The target was a DUF3438 family protein from Enterobacterales, possibly a single domain of it. Its site comprised a patch of beta strands, their adjoining loops and the edge of a helix.

Target: TLEAVPGVHPVSHHLPGRITTLYPSALLTVTPLAAWGAGGRTVVALKLTSTVSRKVVLDPRALQGNFVTATFQHRWLGPAGTPEDTTTLYLVTEGRPDKAFIAEPARRNATAVHKTGGSVRREVSRAD

Starting antibody Fv: VH: EVQLVESGGGLVQPGGSLRLSCSASGFDFGDYFMHWVRQVPGKGLVWISFTDSDGDYAAYADSVRGRFIISRDNAKNTLYLEMNNLRGEDTAVYYCARTSTKGLDWGQGTLVTVSS VL: DIQLTQSPDSLAVSLGERATINCKSSQSLYYPPIKLNFLNWYQQRPGQPPRLLIHWASSRASGVPDRFSGSGFGTDFTLTITSLQAEDVAIYYCQQSYSDVYTFGQGTKLEIK

Backbone model:
Amino acid sequence: TLEAVPGVHPVSHHLPGRITTLYPSALLTVTPLAAWGAGGRTVVALKLTSTVSRKVVLDPRALQGNFVTATFQHRWLGPAGTPEDTTTLYLVTEGRPDKAFIAEPARRNATAVHKTGGSVRREVSRAD
Amino acid sequence: EVQLVESGGGLVQPGGSLRLSCSASGFDFGDYFMHWVRQVPGKGLVWISFTDSDGDYAAYADSVRGRFIISRDNAKNTLYLEMNNLRGEDTAVYYCARTSTKGLDWGQGTLVTVSS
Amino acid sequence: DIQLTQSPDSLAVSLGERATINCKSSQSLYYPPIKLNFLNWYQQRPGQPPRLLIHWASSRASGVPDRFSGSGFGTDFTLTITSLQAEDVAIYYCQQSYSDVYTFGQGTKLEIK
């Protein structure tokens, strides 16, 4: 059910490609997938991926940041390398999504060289 | 404190043009979606348009599509509404608005009167 | 466009009593990925700009007294005001943000009986 809902549009999330502050844990990684406007606010989809060979149970209370809501596709991860080793987390933010996240610590000898935005630039029209 | 101040309203003849401004302060303007809403005195609220936080997307009510253009200048913390080919039915108070859970998201409005 | 119809168009309620305002949408406002209904309620007191009361059908905006509550799902929504006070005299509007072409209901005028 990808984008069948009217009233959504892509937005830039301005997040780094790897996020360590949202769900701090050595057992998983967090990467942004997409962000979009819906209902006058921004929704951010994030992929959580297991790094370990056992089931990981996710605790929503471990989430850090200033979010209006958080919704997991499912609150567990299967062992790394299996089809169930990922889940999607949807966050709703009041304002710009990157402002709701705790800033990433400074990284030595690593610089984000190119931020490839999935930004869409177009005039609004009613879809055919 | 969030403040939204509309300006640029006034009397204009049918077929004329007018540009409204909304000056924002008290929040990180470039982080929020912004809206224009109008209200004929004594009547209900009618949504006009919104634009997203960086100004790359805009949507319009059918009644104004093709005649009104929403835009923003995040460096100046200002939202705009360019109104063209104005008609008597466009006479209203025009409000600038920000979406928020705080409930203090509307300006005081600026009156546009379209009359010969 | 999604049409919103409020009922009643006006009502008069005694101080301290309960007021109920309904809003019906021409199509569902439920967004399954985040499990929210994209319907908001606004209050407009005489001579003032509107004020957000309820977002996403049931969540009170900051600073809104708990005597205001919202409920509903899909196409049918209700604003309830308990313990009505004199400052609650206003016009109340529902508004949908499900479509990127937003719409308001026609408004409901609340008066003290």

Structures and binding outcomes alike came from computation, and nothing was measured. Numbering is sequential along each chain. Antibody residues are marked heavy or light, and unmarked residues belong to the target.

Initially, heavy-chain aromatics gathered around H9, while heavy D28 and heavy D31 formed salt bridges with K99. The light chain reached W36 and a hydrophobic patch of V43, Y90 and V92. Both chains met the G39–G40 turn.

## Design 1

Heavy F33Y altered a ring lying against H9, G37 and G40, and heavy S53P replaced a serine with no steady contact. Predicted binding was weaker. The tyrosine hydrogen-bonded to H9 and the proline met G95, so the contacts did not explain the decline. Proline may have strained its loop.

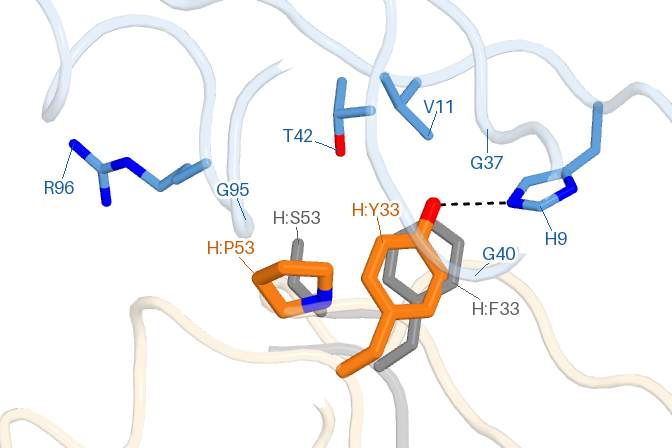
Heavy F33Y and heavy S53P near H9, G40 and G95, with old side chains gray, new ones orange and target residues blue. Throughout, dashed lines are the polar contacts of just the one model drawn; only those that persist from model to model count as bonds in the text.

## Design 2

Heavy F33Y, beside H9, was paired with heavy D54E, where aspartate had no lasting partner. The pair was predicted to boost binding and entered the parent sequence. The tyrosine again hydrogen-bonded to H9, and the longer glutamate formed a salt bridge with R96. That bridge, the absence of proline, or both probably separated this design from the first.

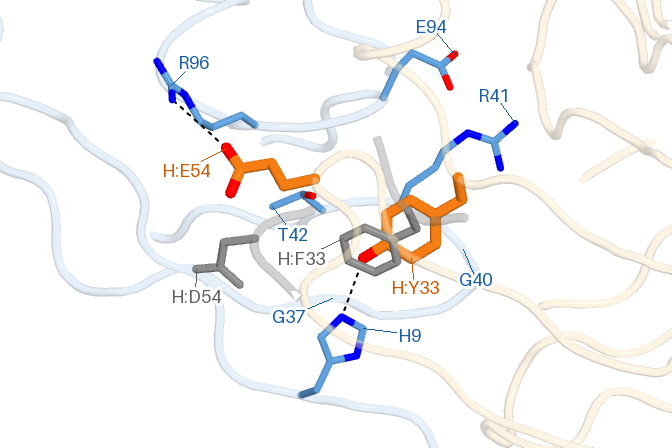
Heavy F33Y and heavy D54E with H9, G40, R41 and R96.

## Design 3

Heavy D52E changed a residue grazing H9, heavy K102R one without steady contact, and light Y31L a tyrosine that touched V8 and A38 and hydrogen-bonded to W36. Predicted binding was essentially unchanged, and the parent sequence stayed. The leucine met L2 instead, the arginine skimmed V68 and E94, and the glutamate took over the H9 hydrogen bond from heavy Y33. New heavy-chain contacts with G39 and T42 may have offset the lost W36 bond.

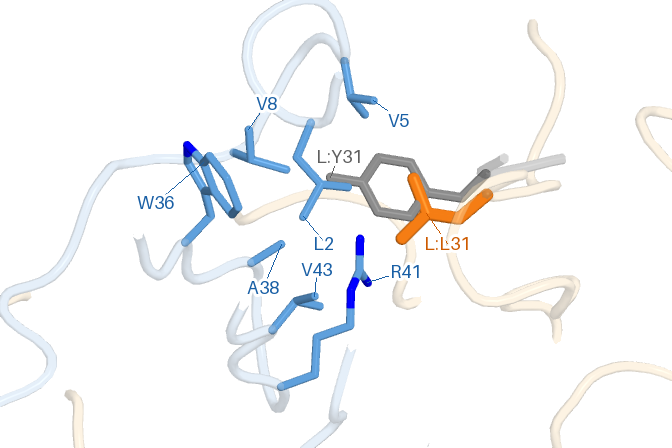
Light Y31L with L2, V8, W36 and A38.

## Design 4

Heavy Y57S removed a ring resting on H9, and light L36N changed a residue brushing T69. Light I34L altered one that lay against V43, Y90 and V92, its backbone hydrogen-bonded to T71. Predicted binding was far weaker. No reliable pose emerged, though poorer hydrophobic fit was a plausible cause.

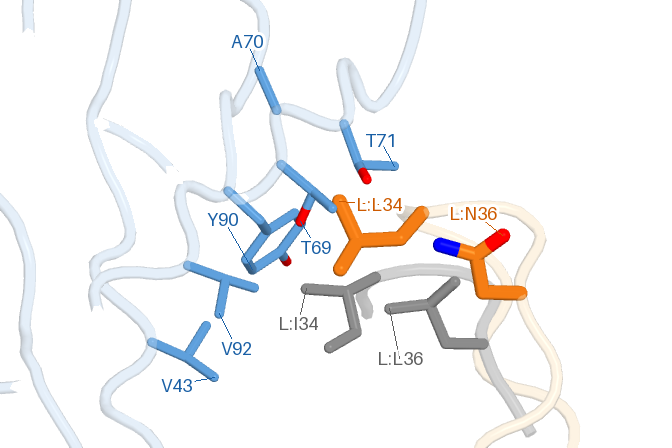
Light I34L and light L36N, overlaid on the earlier pose, near V43, T69, Y90 and V92.

## Design 5

Light I34L, on the hydrophobic patch, came with heavy S100R and light Y98D. The serine had grazed R41 and E94, and the tyrosine V5, P6 and G7. The set was predicted to diminish binding greatly and could not be placed confidently. Sharing light I34L with design 4 hinted that isoleucine's shape mattered, although neither design isolated it.

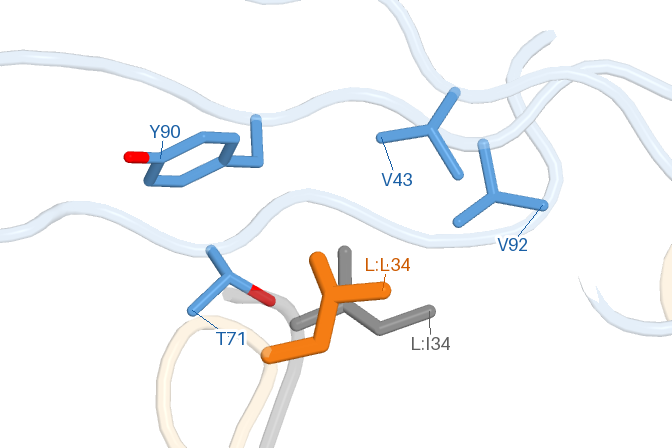
Light I34L, overlaid on the earlier pose, beside V43, T71, Y90 and V92.

## Design 6

Heavy Y32R replaced a ring against E94, and light Y102R one hydrogen-bonded to the G40 backbone. Predicted binding fell steeply, leaving no trustworthy pose. Flexible, charged arginines may have substituted poorly for the rings, particularly near the positive R41.

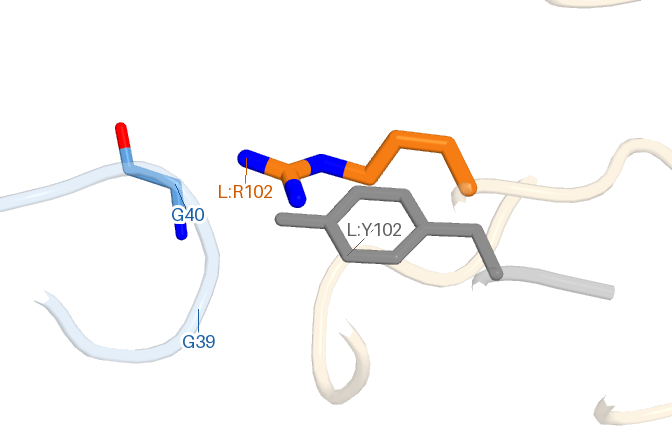
Light Y102R beside G39 and G40.

## Design 7

Heavy S100G removed a side chain skimming R41 and E94, light S97D changed one touching G39, and light Y102F deleted the hydroxyl bonded to G40. Predicted binding was stronger, and all three joined the parent sequence. The phenylalanine settled against G39, and the aspartate's backbone hydrogen-bonded to R41. Heavy Y33 and heavy H35 also reached G39, the histidine bonding to its backbone. Trimming two side chains may have let the antibody close around the exposed backbone of the glycine turn, but no single mutation could be credited.

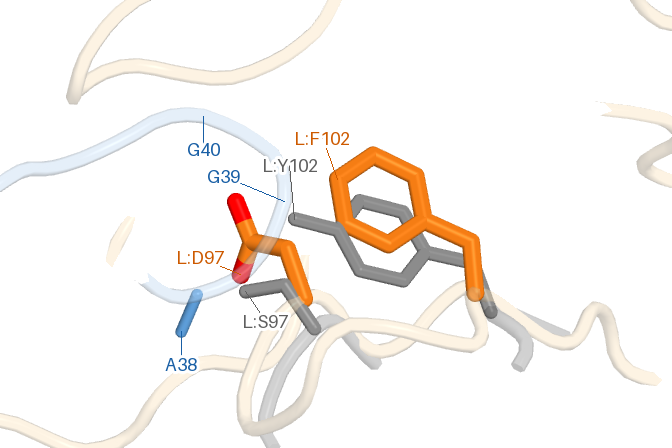
Light Y102F and light S97D with A38, G39 and G40.

## Design 8

Light Y31I replaced the tyrosine that touched V5 and hydrogen-bonded to W36, while light F102W enlarged the ring on G39. The result was much weaker predicted binding, with no dependable pose. Losing the W36 bond or crowding the turn could have been responsible.

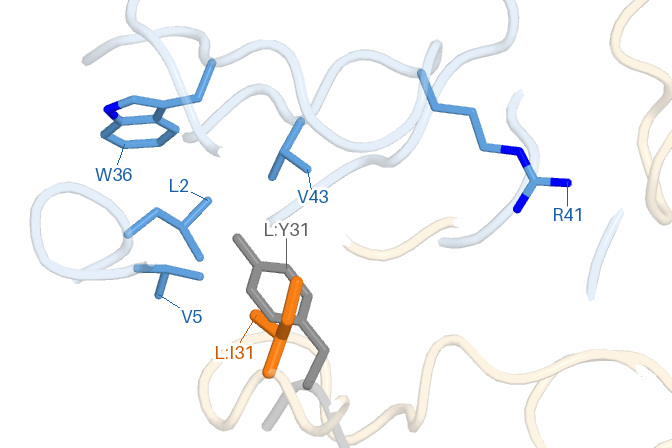
Light Y31I among L2, V5, W36 and R41.

## Design 9

Heavy Y57H changed a ring on H9, and light Y31I again removed the partner of V5 and W36. Together they were predicted to diminish binding sharply. The histidine only brushed H9, the isoleucine only brushed L2, and heavy H35 lost its G39 hydrogen bond. The smaller residues apparently lacked tyrosine's reach.

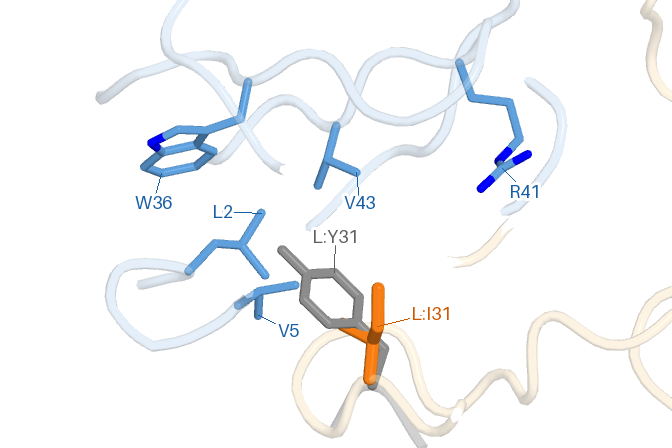
Light Y31I near L2, V5 and W36.

## Design 10

Heavy G100Y added a ring where glycine had grazed G40, R41 and E94, and light Y31F removed the hydroxyl bonded to W36. Predicted binding weakened. The new tyrosine met E94, but the phenylalanine traded V5 and W36 for L2, and heavy-chain hydrogen bonds to H9 and G39 disappeared. Either the added bulk or the missing hydroxyl may have loosened the fit.

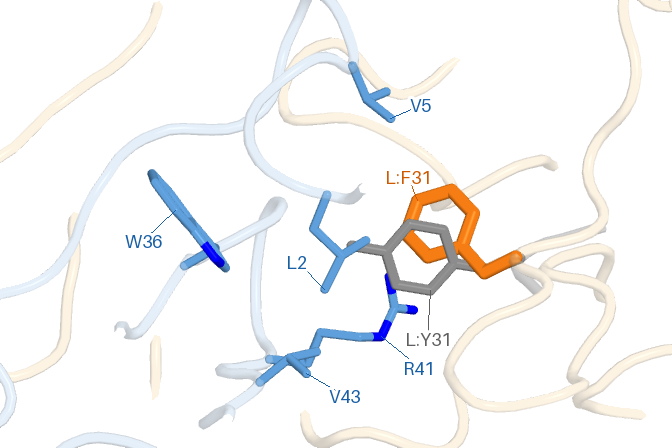
Light Y31F with L2, V5 and W36.

## Design 11

Light P33W replaced a proline against Y90, and light F38Y modified a ring against R41. Binding was predicted to be far weaker. Both contacts survived and the tryptophan added L2 and V5, while heavy D31 lost a backbone hydrogen bond with G95. These changes hardly explained so large a drop; proline may have held its loop in shape.

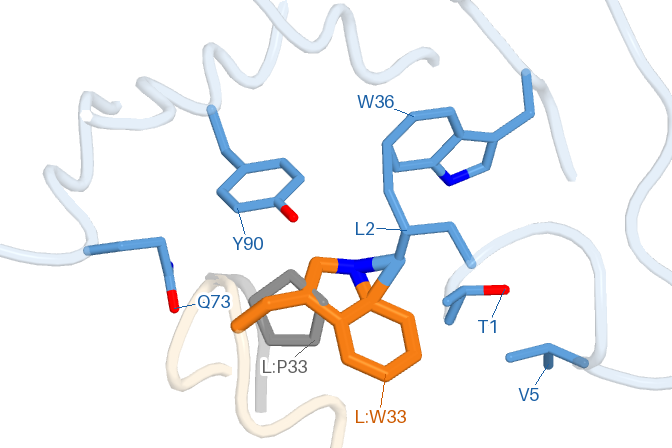
Light P33W beside L2, V5, W36 and Y90.

## Design 12

Light K35Q changed a residue on T71. Light D100T replaced an aspartate hydrogen-bonded to H9 and the backbones of G7 and G39. The pair was predicted to diminish binding. Glutamine kept the T71 contact, but threonine merely skimmed G7 and V8, and the pose shifted. Loss of the aspartate's hydrogen bonds seemed the likelier cause.

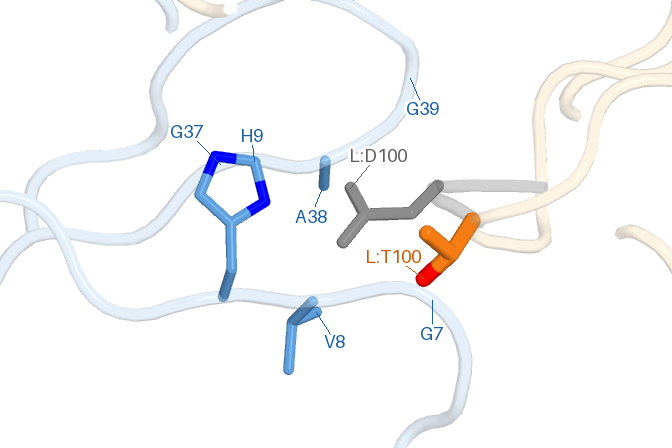
Light D100T with G7, V8, H9 and G39.

## Design 13

Heavy F50Y altered a ring on H9 and G39, heavy Y57H another on H9, and light Y98F a residue whose backbone bonded to R41. Predicted binding was much weaker. Neither new heavy-chain residue held steady contact, and the phenylalanine met V5 instead of R41. Disruption of the aromatic cluster around H9 probably contributed.

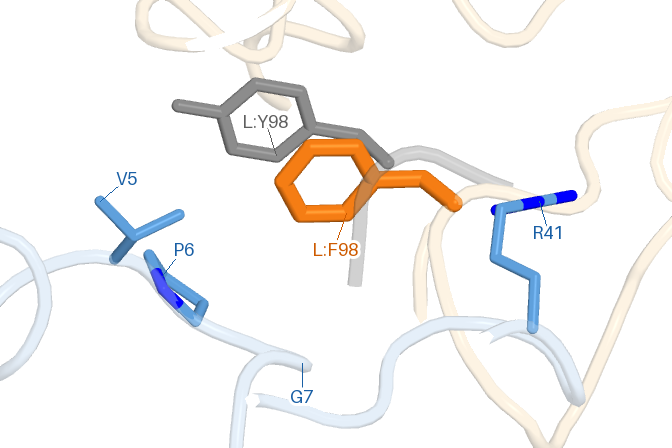
Light Y98F near V5, P6, G7 and R41.

## Design 14

Heavy Y33F reverted the tyrosine on H9, G39 and G40, and heavy G100S the glycine grazing G40, R41 and E94. Light Y31I removed the W36 partner. The combination was predicted to diminish binding severely. The phenylalanine kept only G40, the isoleucine barely reached L2, and heavy H35 left G39. Gains such as the serine's backbone bond to R41 apparently could not compensate.

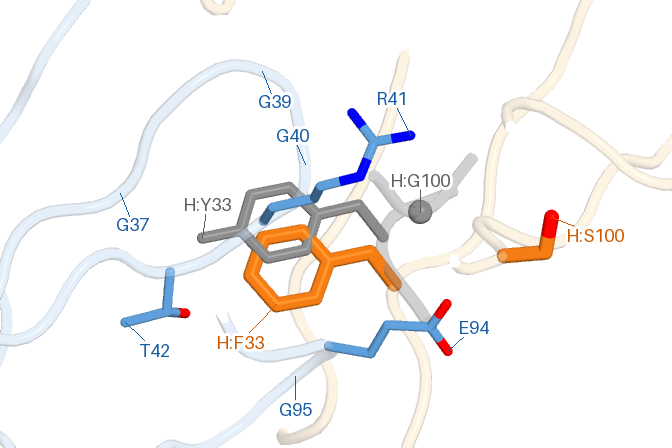
Heavy Y33F and heavy G100S with G39, G40, R41 and E94.

## Design 15

Heavy G100S, at the glycine beside the turn, accompanied light Y98L, at a residue backbone-bonded to R41. Predicted binding dropped far below that of the parent sequence. The leucine lost that bond, the serine only grazed R41 and E94, and heavy Y33 and heavy H35 both left G39. This suggested that the close fit around the turn mattered.

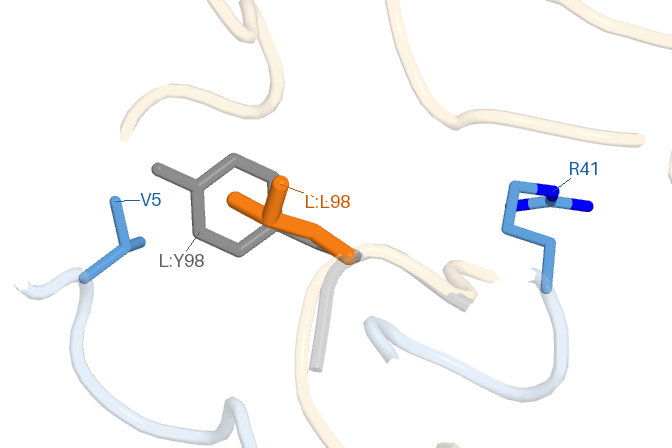
Light Y98L with V5 and R41.

## Design 16

Heavy G100L enlarged the same glycine. Heavy T101K replaced a threonine that touched R41, V68 and V92 and hydrogen-bonded to E94. Much weaker binding was predicted. The lysine reached N66 but made no salt bridge with E94, the pose shifted, and hydrogen bonds to G39 and G95 vanished. The larger pair probably displaced the antibody.

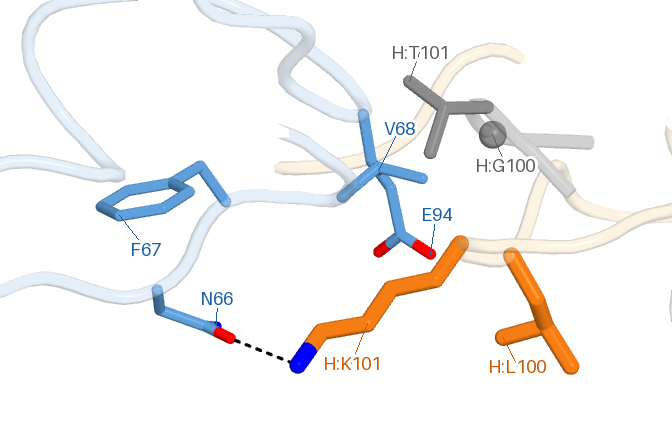
Heavy T101K and heavy G100L near N66, V68 and E94, with the old binder overlaid on the new pose.

## What the predictions favored

Design 7 was the best overall, with far stronger predicted binding than the start. It carried heavy F33Y, heavy D54E, heavy S100G, light S97D and light Y102F.

Final sequence: VH: EVQLVESGGGLVQPGGSLRLSCSASGFDFGDYYMHWVRQVPGKGLVWISFTDSEGDYAAYADSVRGRFIISRDNAKNTLYLEMNNLRGEDTAVYYCARTGTKGLDWGQGTLVTVSS VL: DIQLTQSPDSLAVSLGERATINCKSSQSLYYPPIKLNFLNWYQQRPGQPPRLLIHWASSRASGVPDRFSGSGFGTDFTLTITSLQAEDVAIYYCQQDYSDVFTFGQGTKLEIK

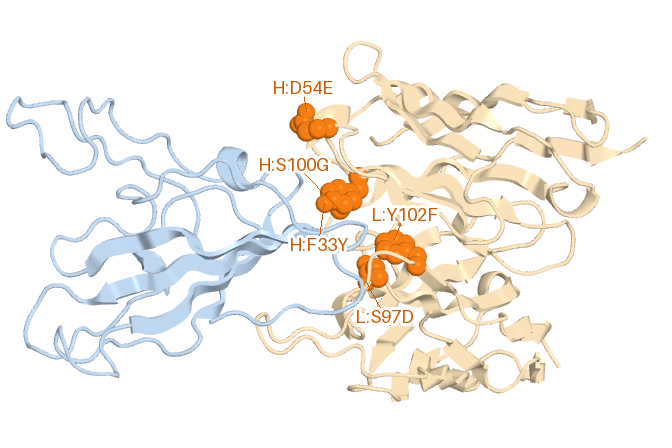
The final complex, with the target pale blue, the binder pale orange and side chains differing from the start as orange spheres.

Because mutations always came in groups, preferences at single positions remained inferences. The predictions favored a snug enclosure of the G39–G40 turn, with glycine at heavy 100, histidine at heavy 35 and phenylalanine at light 102, while the backbones of light D97 and light Y98 held R41. Around H9 they favored the aromatic rings of heavy Y33, heavy F50 and heavy Y57, together with a hydrogen-bonding aspartate at light 100. Acidic heavy E54 and heavy D31 suited the basic R96 and K99, and compact, polar heavy T101 suited E94.

The hydrophobic strand surface was best served by light P33 and light I34, alongside the never-varied light W56. Only tyrosine at light 31 hydrogen-bonded to W36, although leucine was tolerated in one combination. The predictions argued against enlarging heavy 100 or heavy 101, placing arginine or tryptophan at light 102, shrinking heavy Y57, or trading the hold on G39 for contacts at the rim.